Student: Which surface does this nanobody cover on its target, the acyl carrier protein from Actinomyces?

Target: MAEQSNDDVLAVITQIVSEESGVDAEDITRSTTFAQDLDVDSLGLLTIATQVEERFGVALDDSLIPTLPTVGALVDLVTAKRA

Starting nanobody: QWQLVESGGGLVQAGGSLRLSCTASGFTVSEHLIAWYRQTAGNEREWVAFIDPFGIIDYAKSVKGRFTISRDNAKNTVYLQMNSLKPEDTAVYYCATPDSDEYSSYPKSYWGQGTPVTVSS

Here is the predicted structure of the unmutated complex.
């Protein structure tokens, strides 16, 4: 069962985003936007990305991070690098 | 049933180019994370590039500037254009949908069978 790779990524990222944005994890989906839905700016998104890098042991490109529009885009970035 | 089929691999001289194709059936490539990986004998699989439904593209450092991923939705196909090939690029190349899309209830990623690429010096 590869739950650690798939469910862990979405669940862990959702929890990190919930803690940084103050939005309940159950209200966060792949389509949730950082700027509009969560009111997370570029600094907040870099903070989230740093925690994601530490949690998963992956390197995320700092120039790409500010362009990520949704929680799902961040999940996809991590999922691809860990597969 | 979902399938991914890679094609376009072969033997090429260093400095040459190849274009790999990853064609999907049973699902729409633009709705999923599609990624390329490669594996050499005795080593773990290495991520190469990805494209996702949000249009996010990224590359492994070792191929950035030489490889380009793209998607043709009309053909339901993702491409990997490989330029300036080096002997170190020799590997079996795989495309995959490694995403964990709980919305669609797909429990596992799907992988193609792989297409071998050999770059001779």
């Amino acid at each position: 069962m590869a739950e650690q790779s798939n469910d862990d990524v979405l669940a862990v990222i959702t929890q990190i985003v919930s803690e940084e944005s103050g939005v309940d994890a159950e209200d966060i989906t792949r389509s949730t936007t950082f700027a509009q839905d969560l009111d997370v700016d570029s600094l907040g998104l870099l903070t989230i990305a740093t925690q994601v890098e530490e949690r998963f042991g992956v390197a995320l490109d700092d120039s790409l991070i500010p362009t990520l529009p949704t929680v799902g885009a961040l999940v996809d970035l991590v999922t691809a690098k860990r597969a | 049933q979902w399938q991914l089929v890679e094609s376009g691999g072969g033997l090429v001289q260093a400095g040459g180019s190849l274009r790999l194709s990853c064609t999907a059936s049973g699902f729409t490539v633009s709705e999923h994370l599609i990624a390329w990986y490669r594996q050499t004998a005795g080593n773990e699989r290495e991520w190469v590039a990805f494209i996702d439904p949000f249009g996010i593209i990224d590359y492994a450092k070792s191929v950035k500037g030489r490889f380009t991923i793209s998607r043709d939705n009309a053909k339901n196909t993702v491409y990997l254009q490989m330029n300036s090939l080096k002997p170190e690029d020799t590997a079996v190349y795989y495309c995959a949908t490694p995403d964990s899309d709980e919305y669609s209830s797909y429990p596992k990623s799907y992988w193609g069978q792989g297409t071998p690429v050999t770059v001779s010096s």

Tutor: It covers the target's last helix, G72 to K81, and the preceding loop. Binder L33, W47 and F50 surround target A80, while binder F54 and I56 reach the loop. Binder D58 and K64 form salt bridges with target K81 and D61, respectively. Numbering is sequential along each chain, not an antibody scheme. All structures, and all verdicts on binding, are computed rather than measured.

Student: Call the best binder so far the parent. Which way does L33H shift its affinity?

Tutor: Sharply downward, by prediction. In CDR1, L33 rests against target D76, T79 and A80; with histidine, no reliable pose emerges. A polar ring probably suits that spot poorly.

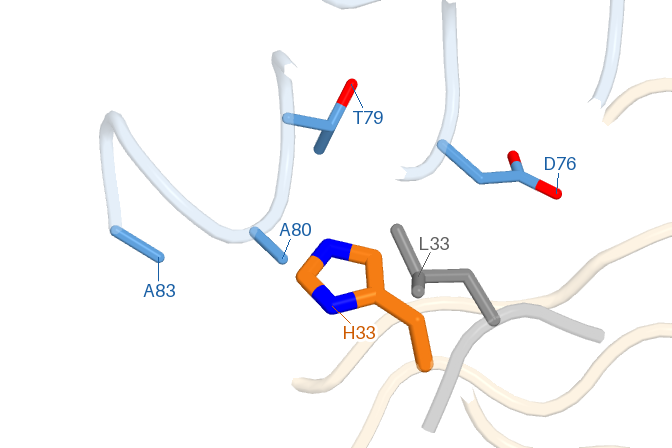
L33H beside target D76, T79 and A80, with the old side chain gray, the new orange and target residues blue. Throughout, dashed lines are the polar contacts of just the one model drawn; only those that persist from model to model count as bonds in the text.

Student: Before I order P98Q, does it hurt binding?

Tutor: No, it is predicted to be essentially neutral, so the parent stays. P98 in CDR3 touches target T79 and A83. Glutamine keeps only T79, and the pose shifts, trading contacts elsewhere.

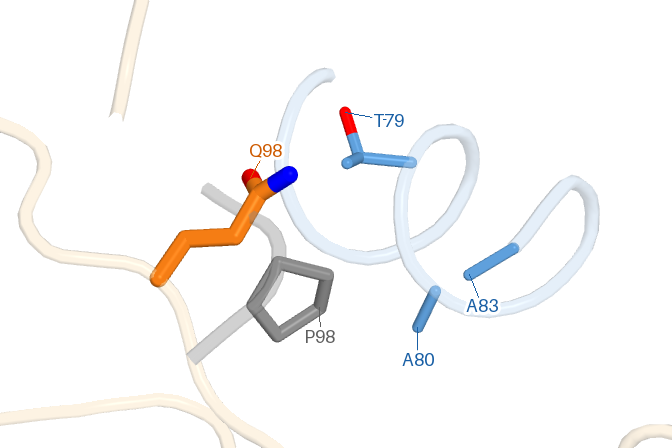
P98Q near target T79, A80 and A83.

Student: How do L33Y and F50W together affect the bound state?

Tutor: It is greatly destabilised in the model. Both parent residues press on target D76 and A80, and the mutant cannot be placed with confidence. Larger rings may crowd the helix, though neither can be blamed alone.

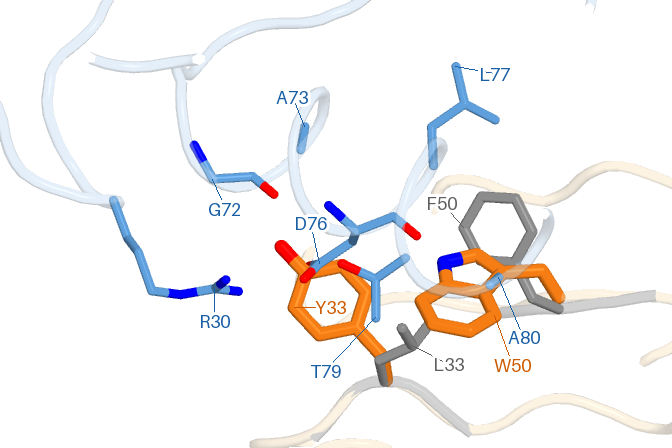
L33Y and F50W by target D76, L77, T79 and A80.

Student: Predict the direction in which D52E shifts affinity.

Tutor: Downward; predicted affinity drops steeply. D52 in CDR2 lies against target D76 despite their like charges. Glutamate yields no dependable pose, perhaps because the longer acid fits badly there.

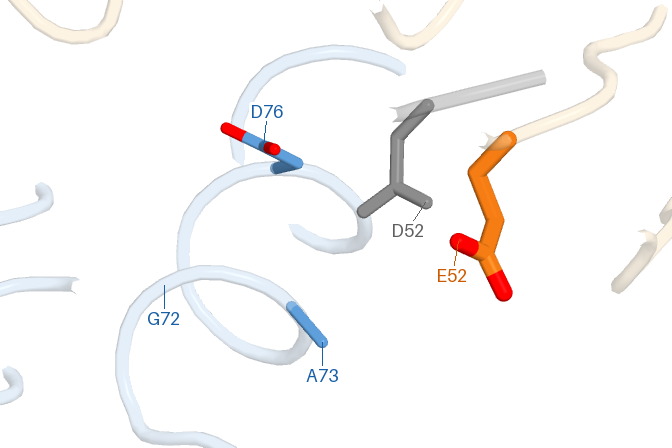
D52E beside target G72, A73 and D76.

Student: Would D52F hurt binding?

Tutor: Yes, predicted binding suffers. Phenylalanine leaves target D76 for A73 and L77, and the pose shifts, taking binder W47 and F50 off target A80. Removing the like charge apparently does not repay the disturbed fit.

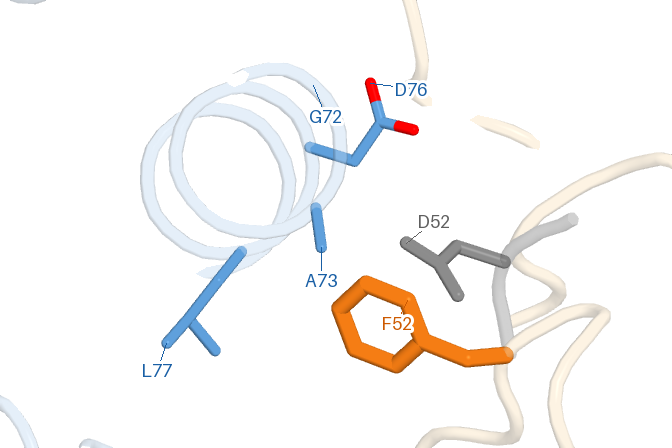
D52F with target A73, D76 and L77.

Student: How would you characterise the impact of F54I on the bound state?

Tutor: Its computed stability is about the same. F54 covers target T70, G72 and A73, whereas isoleucine meets target P69 in a shifted pose. The parent keeps F54.

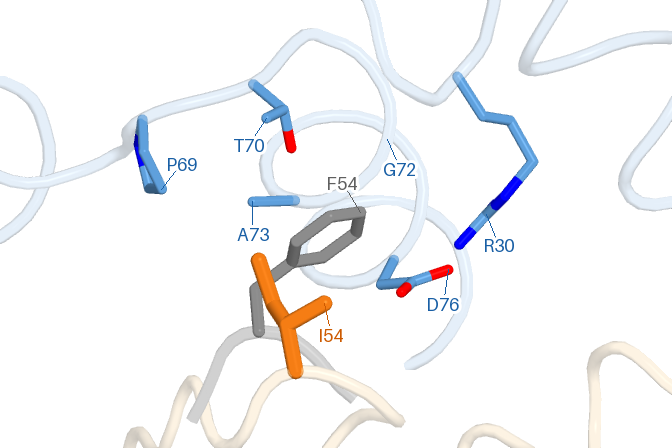
F54I near target P69, T70, G72 and A73.

Student: Where do F54N and I56H together take affinity?

Tutor: Far downward, the prediction says. In the parent, F54 covers the start of the target helix and I56 touches target L64 and L68. The mutant has no convincing pose, plausibly because both hydrophobic side chains become polar.

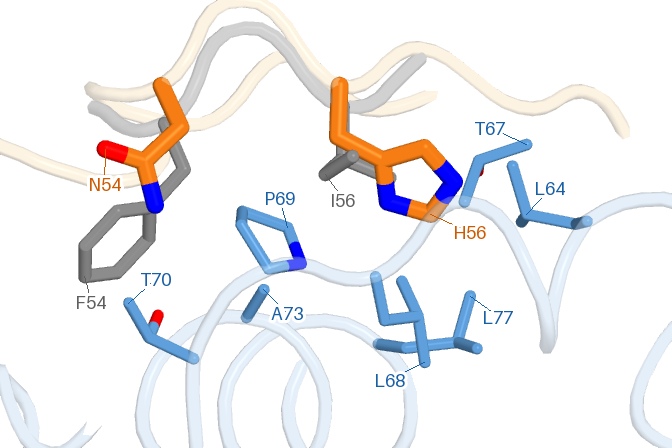
F54N and I56H among target L64, L68, T70 and A73.

Student: Before P53S goes on the order sheet, does it hurt?

Tutor: No, it is predicted to help, and this mutant becomes the parent. Proline grazes target D76, while serine grazes both R30 and D76. Such faint contacts don't explain the gain; CDR2 may settle better without proline's rigidity.

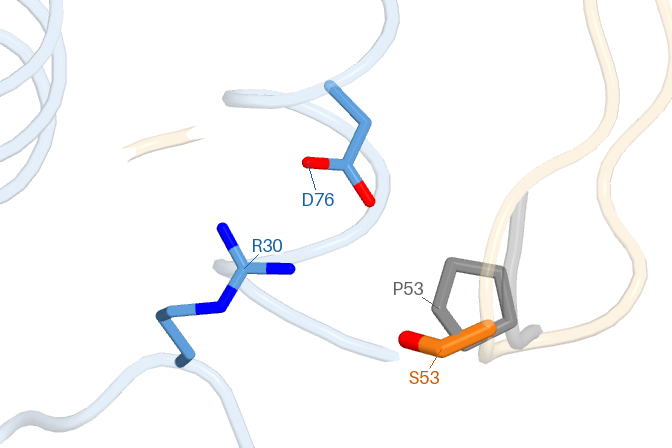
P53S beside target R30 and D76.

Student: What do F54D and D99L do to the bound state?

Tutor: They strongly destabilise it in the model. F54's packing against target R30, T70, G72 and A73 gives way to a hydrogen bond with T70. Binder position 99 loses a backbone hydrogen bond to target N6 and only brushes target T79. The lost packing may matter more, but the changes aren't separated.

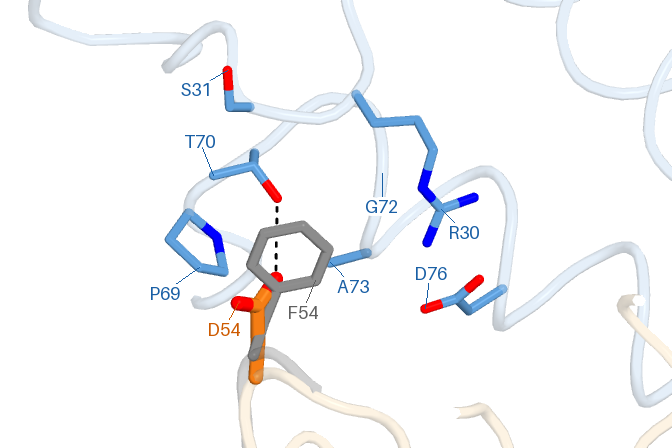
F54D among target R30, T70, G72 and A73.

Student: Which way does affinity move with S53F and Y106K?

Tutor: It is expected to fall a long way. Binder S53 only skims target R30 and D76, and binder Y106 has no lasting contact, yet the mutant lacks a trustworthy pose. Crowding at 53 is one possibility.

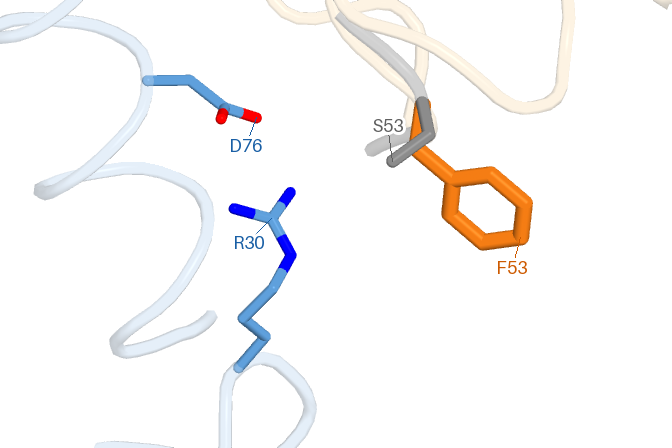
S53F near target R30 and D76.

Student: Does binding suffer with F54Y and D99Y?

Tutor: No, the pair is expected to be neutral, and the parent stands. In a shifted pose, Y54 still covers target T70, G72 and A73, and hydrogen-bonds to the backbone of target R30. Y99 loses the bond to target N6, which suggests that bond is dispensable.

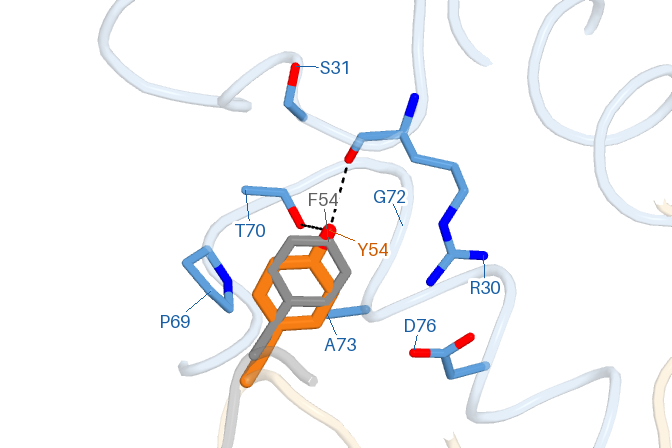
F54Y among target R30, P69, T70 and A73.

Student: How does the bound state respond to L33I with S100E?

Tutor: It is destabilised, by prediction. Isoleucine keeps target D76 and T79 but loses A80, while E100 gives up serine's light touch on target N6 and R30. Leucine's shape may reach the helix better, although either change could be responsible.

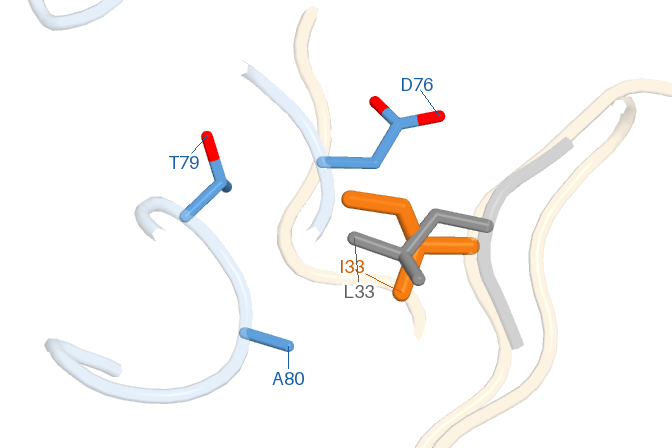
L33I beside target D76, T79 and A80.

Student: Predict the shift in affinity for L33H with S100Q.

Tutor: Downward; modelled affinity falls a lot. The parent's L33 meets target D76, T79 and A80, whereas the mutant finds no credible pose. L33H alone behaves similarly, so S100Q evidently offers no rescue.

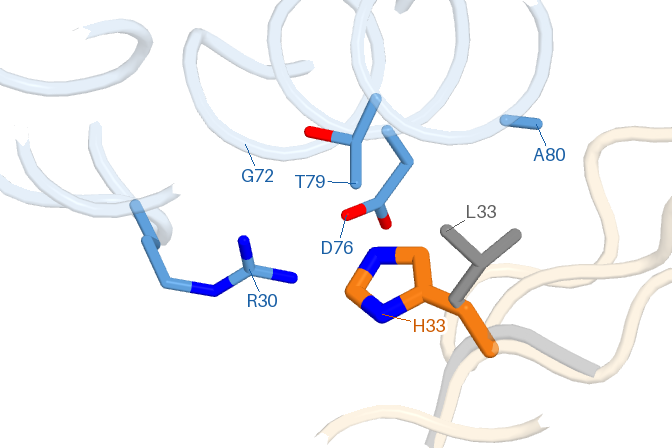
L33H with target R30, D76, T79 and A80.

Student: If I order F54L with D99N, does it cost any binding?

Tutor: Yes, computed binding weakens. Leucine only grazes target T70 and A73, where phenylalanine covers those plus R30 and G72, and binder I56 loses target L68. N99 trades the bond to target N6 for a light touch on T79. A flat ring may suit this patch better, though the two changes can't be told apart.

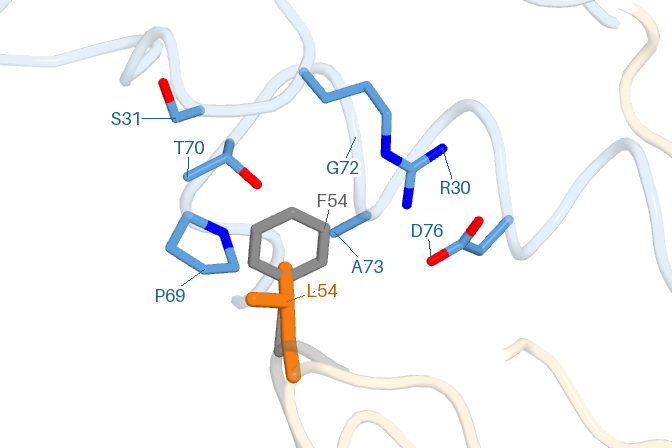
F54L among target R30, T70, G72 and A73.

Student: What is the impact of D52T with Y106W on the bound state?

Tutor: It is heavily destabilised in the model. The parent's D52 sits against target D76 and its Y106 has no stable contact; the mutant has no reliable pose. The other results at 52 make threonine the suspect, but Y106W may contribute.

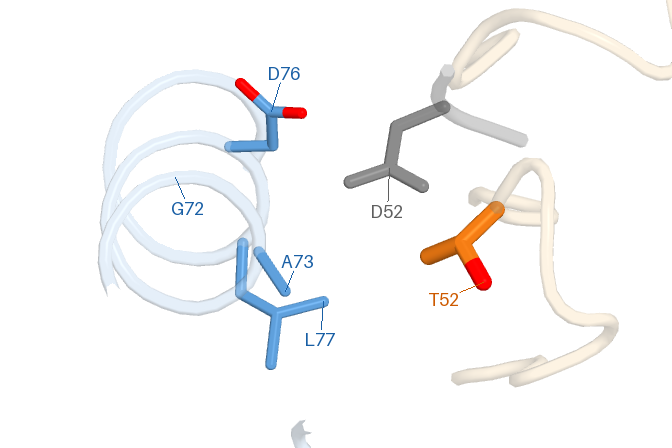
D52T beside target G72, A73, D76 and L77.

Student: In which direction does I56V move affinity?

Tutor: Upward; predicted affinity rises, and V56 joins S53 in the parent. Isoleucine touches target L64, L68 and P69; valine keeps L68 and P69. Losing a contact doesn't explain a gain, but the smaller side chain may sit more easily against the loop.

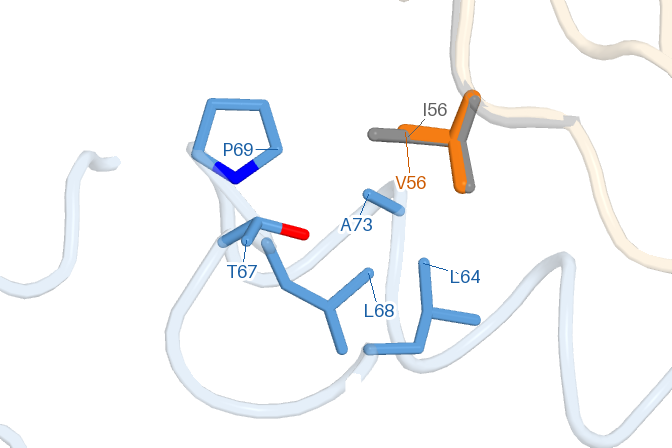
I56V near target L64, L68 and P69.

Student: Before I order F50I with D101S, do they hurt binding?

Tutor: No, they are predicted to help, and both changes carry forward. I50 retains phenylalanine's contacts with target D76, L77 and A80, while binder V56 moves from target P69 to L77. Binder position 101 makes no persistent contact either way. A snugger fit or the loss of an acid near an acidic target could each contribute.

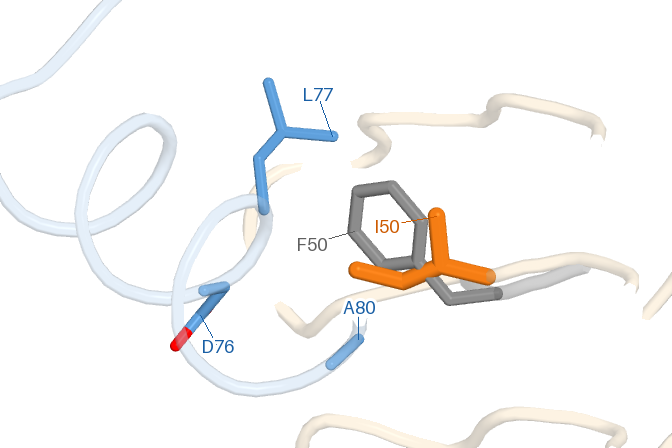
F50I beside target D76, L77 and A80.

Student: How does V56I affect the bound state?

Tutor: The modelled complex is destabilised. The pose shifts, and isoleucine touches target L64 and L68 where valine touches L68 and L77. Valine is thus favored in both backgrounds.

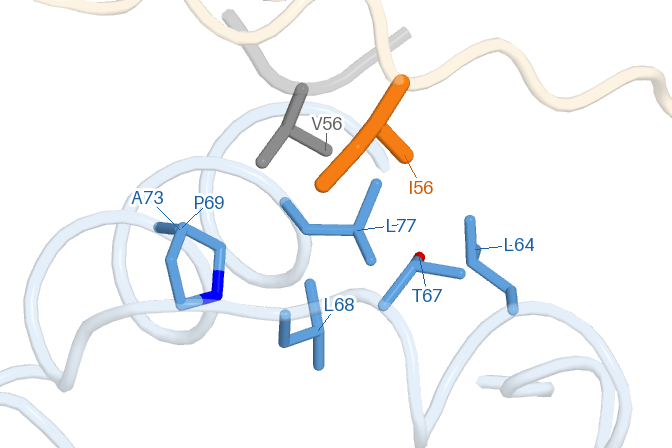
V56I near target L64, L68 and L77.

Student: Which way does E102D shift affinity?

Tutor: Neither way; predicted affinity is about the same, and the parent keeps E102. Neither acid holds a lasting target contact from this CDR3 position, so its length probably matters little.

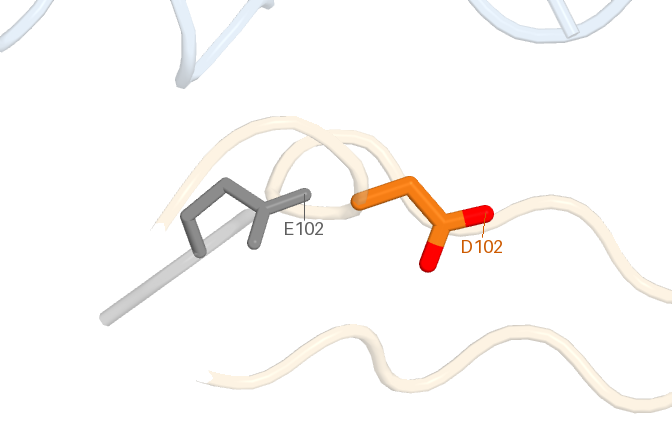
E102D, with no target residue close enough to be drawn.

Student: Which design is best overall?

Tutor: The one carrying F50I, P53S, I56V and D101S, which is predicted to bind far better than the start, with a confidently modelled interface.

Final nanobody: QWQLVESGGGLVQAGGSLRLSCTASGFTVSEHLIAWYRQTAGNEREWVAIIDSFGVIDYAKSVKGRFTISRDNAKNTVYLQMNSLKPEDTAVYYCATPDSSEYSSYPKSYWGQGTPVTVSS

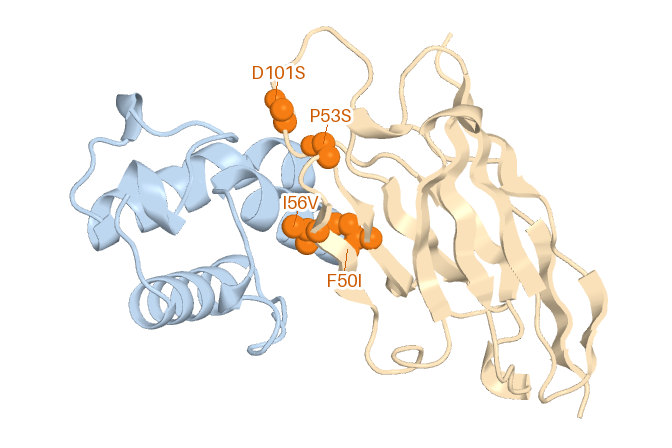
The whole final complex, with the target pale blue, the binder pale orange and the side chains that differ from the start as orange spheres.

Student: So what does this target want from a binder?

Tutor: The predictions favor moderately sized hydrophobic side chains against its last helix and the preceding loop: binder L33 on target D76, T79 and A80, binder I50 on target D76, L77 and A80, and binder V56 on target L68 and L77. At binder position 54, phenylalanine or tyrosine covers the start of the helix, though isoleucine is tolerated. They also favor serine at 53 and aspartate at 52, despite its like-charged neighbor. Binder Y37, W47 and the salt bridges from D58 and K64 remain in the interface, but no mutant tests them. The predictions argue against histidine at 33, replacing D52, and isoleucine at 56. On the weaker evidence of paired changes, they also discourage extra bulk at 33, 50 or 53, and small polar or charged side chains at 54.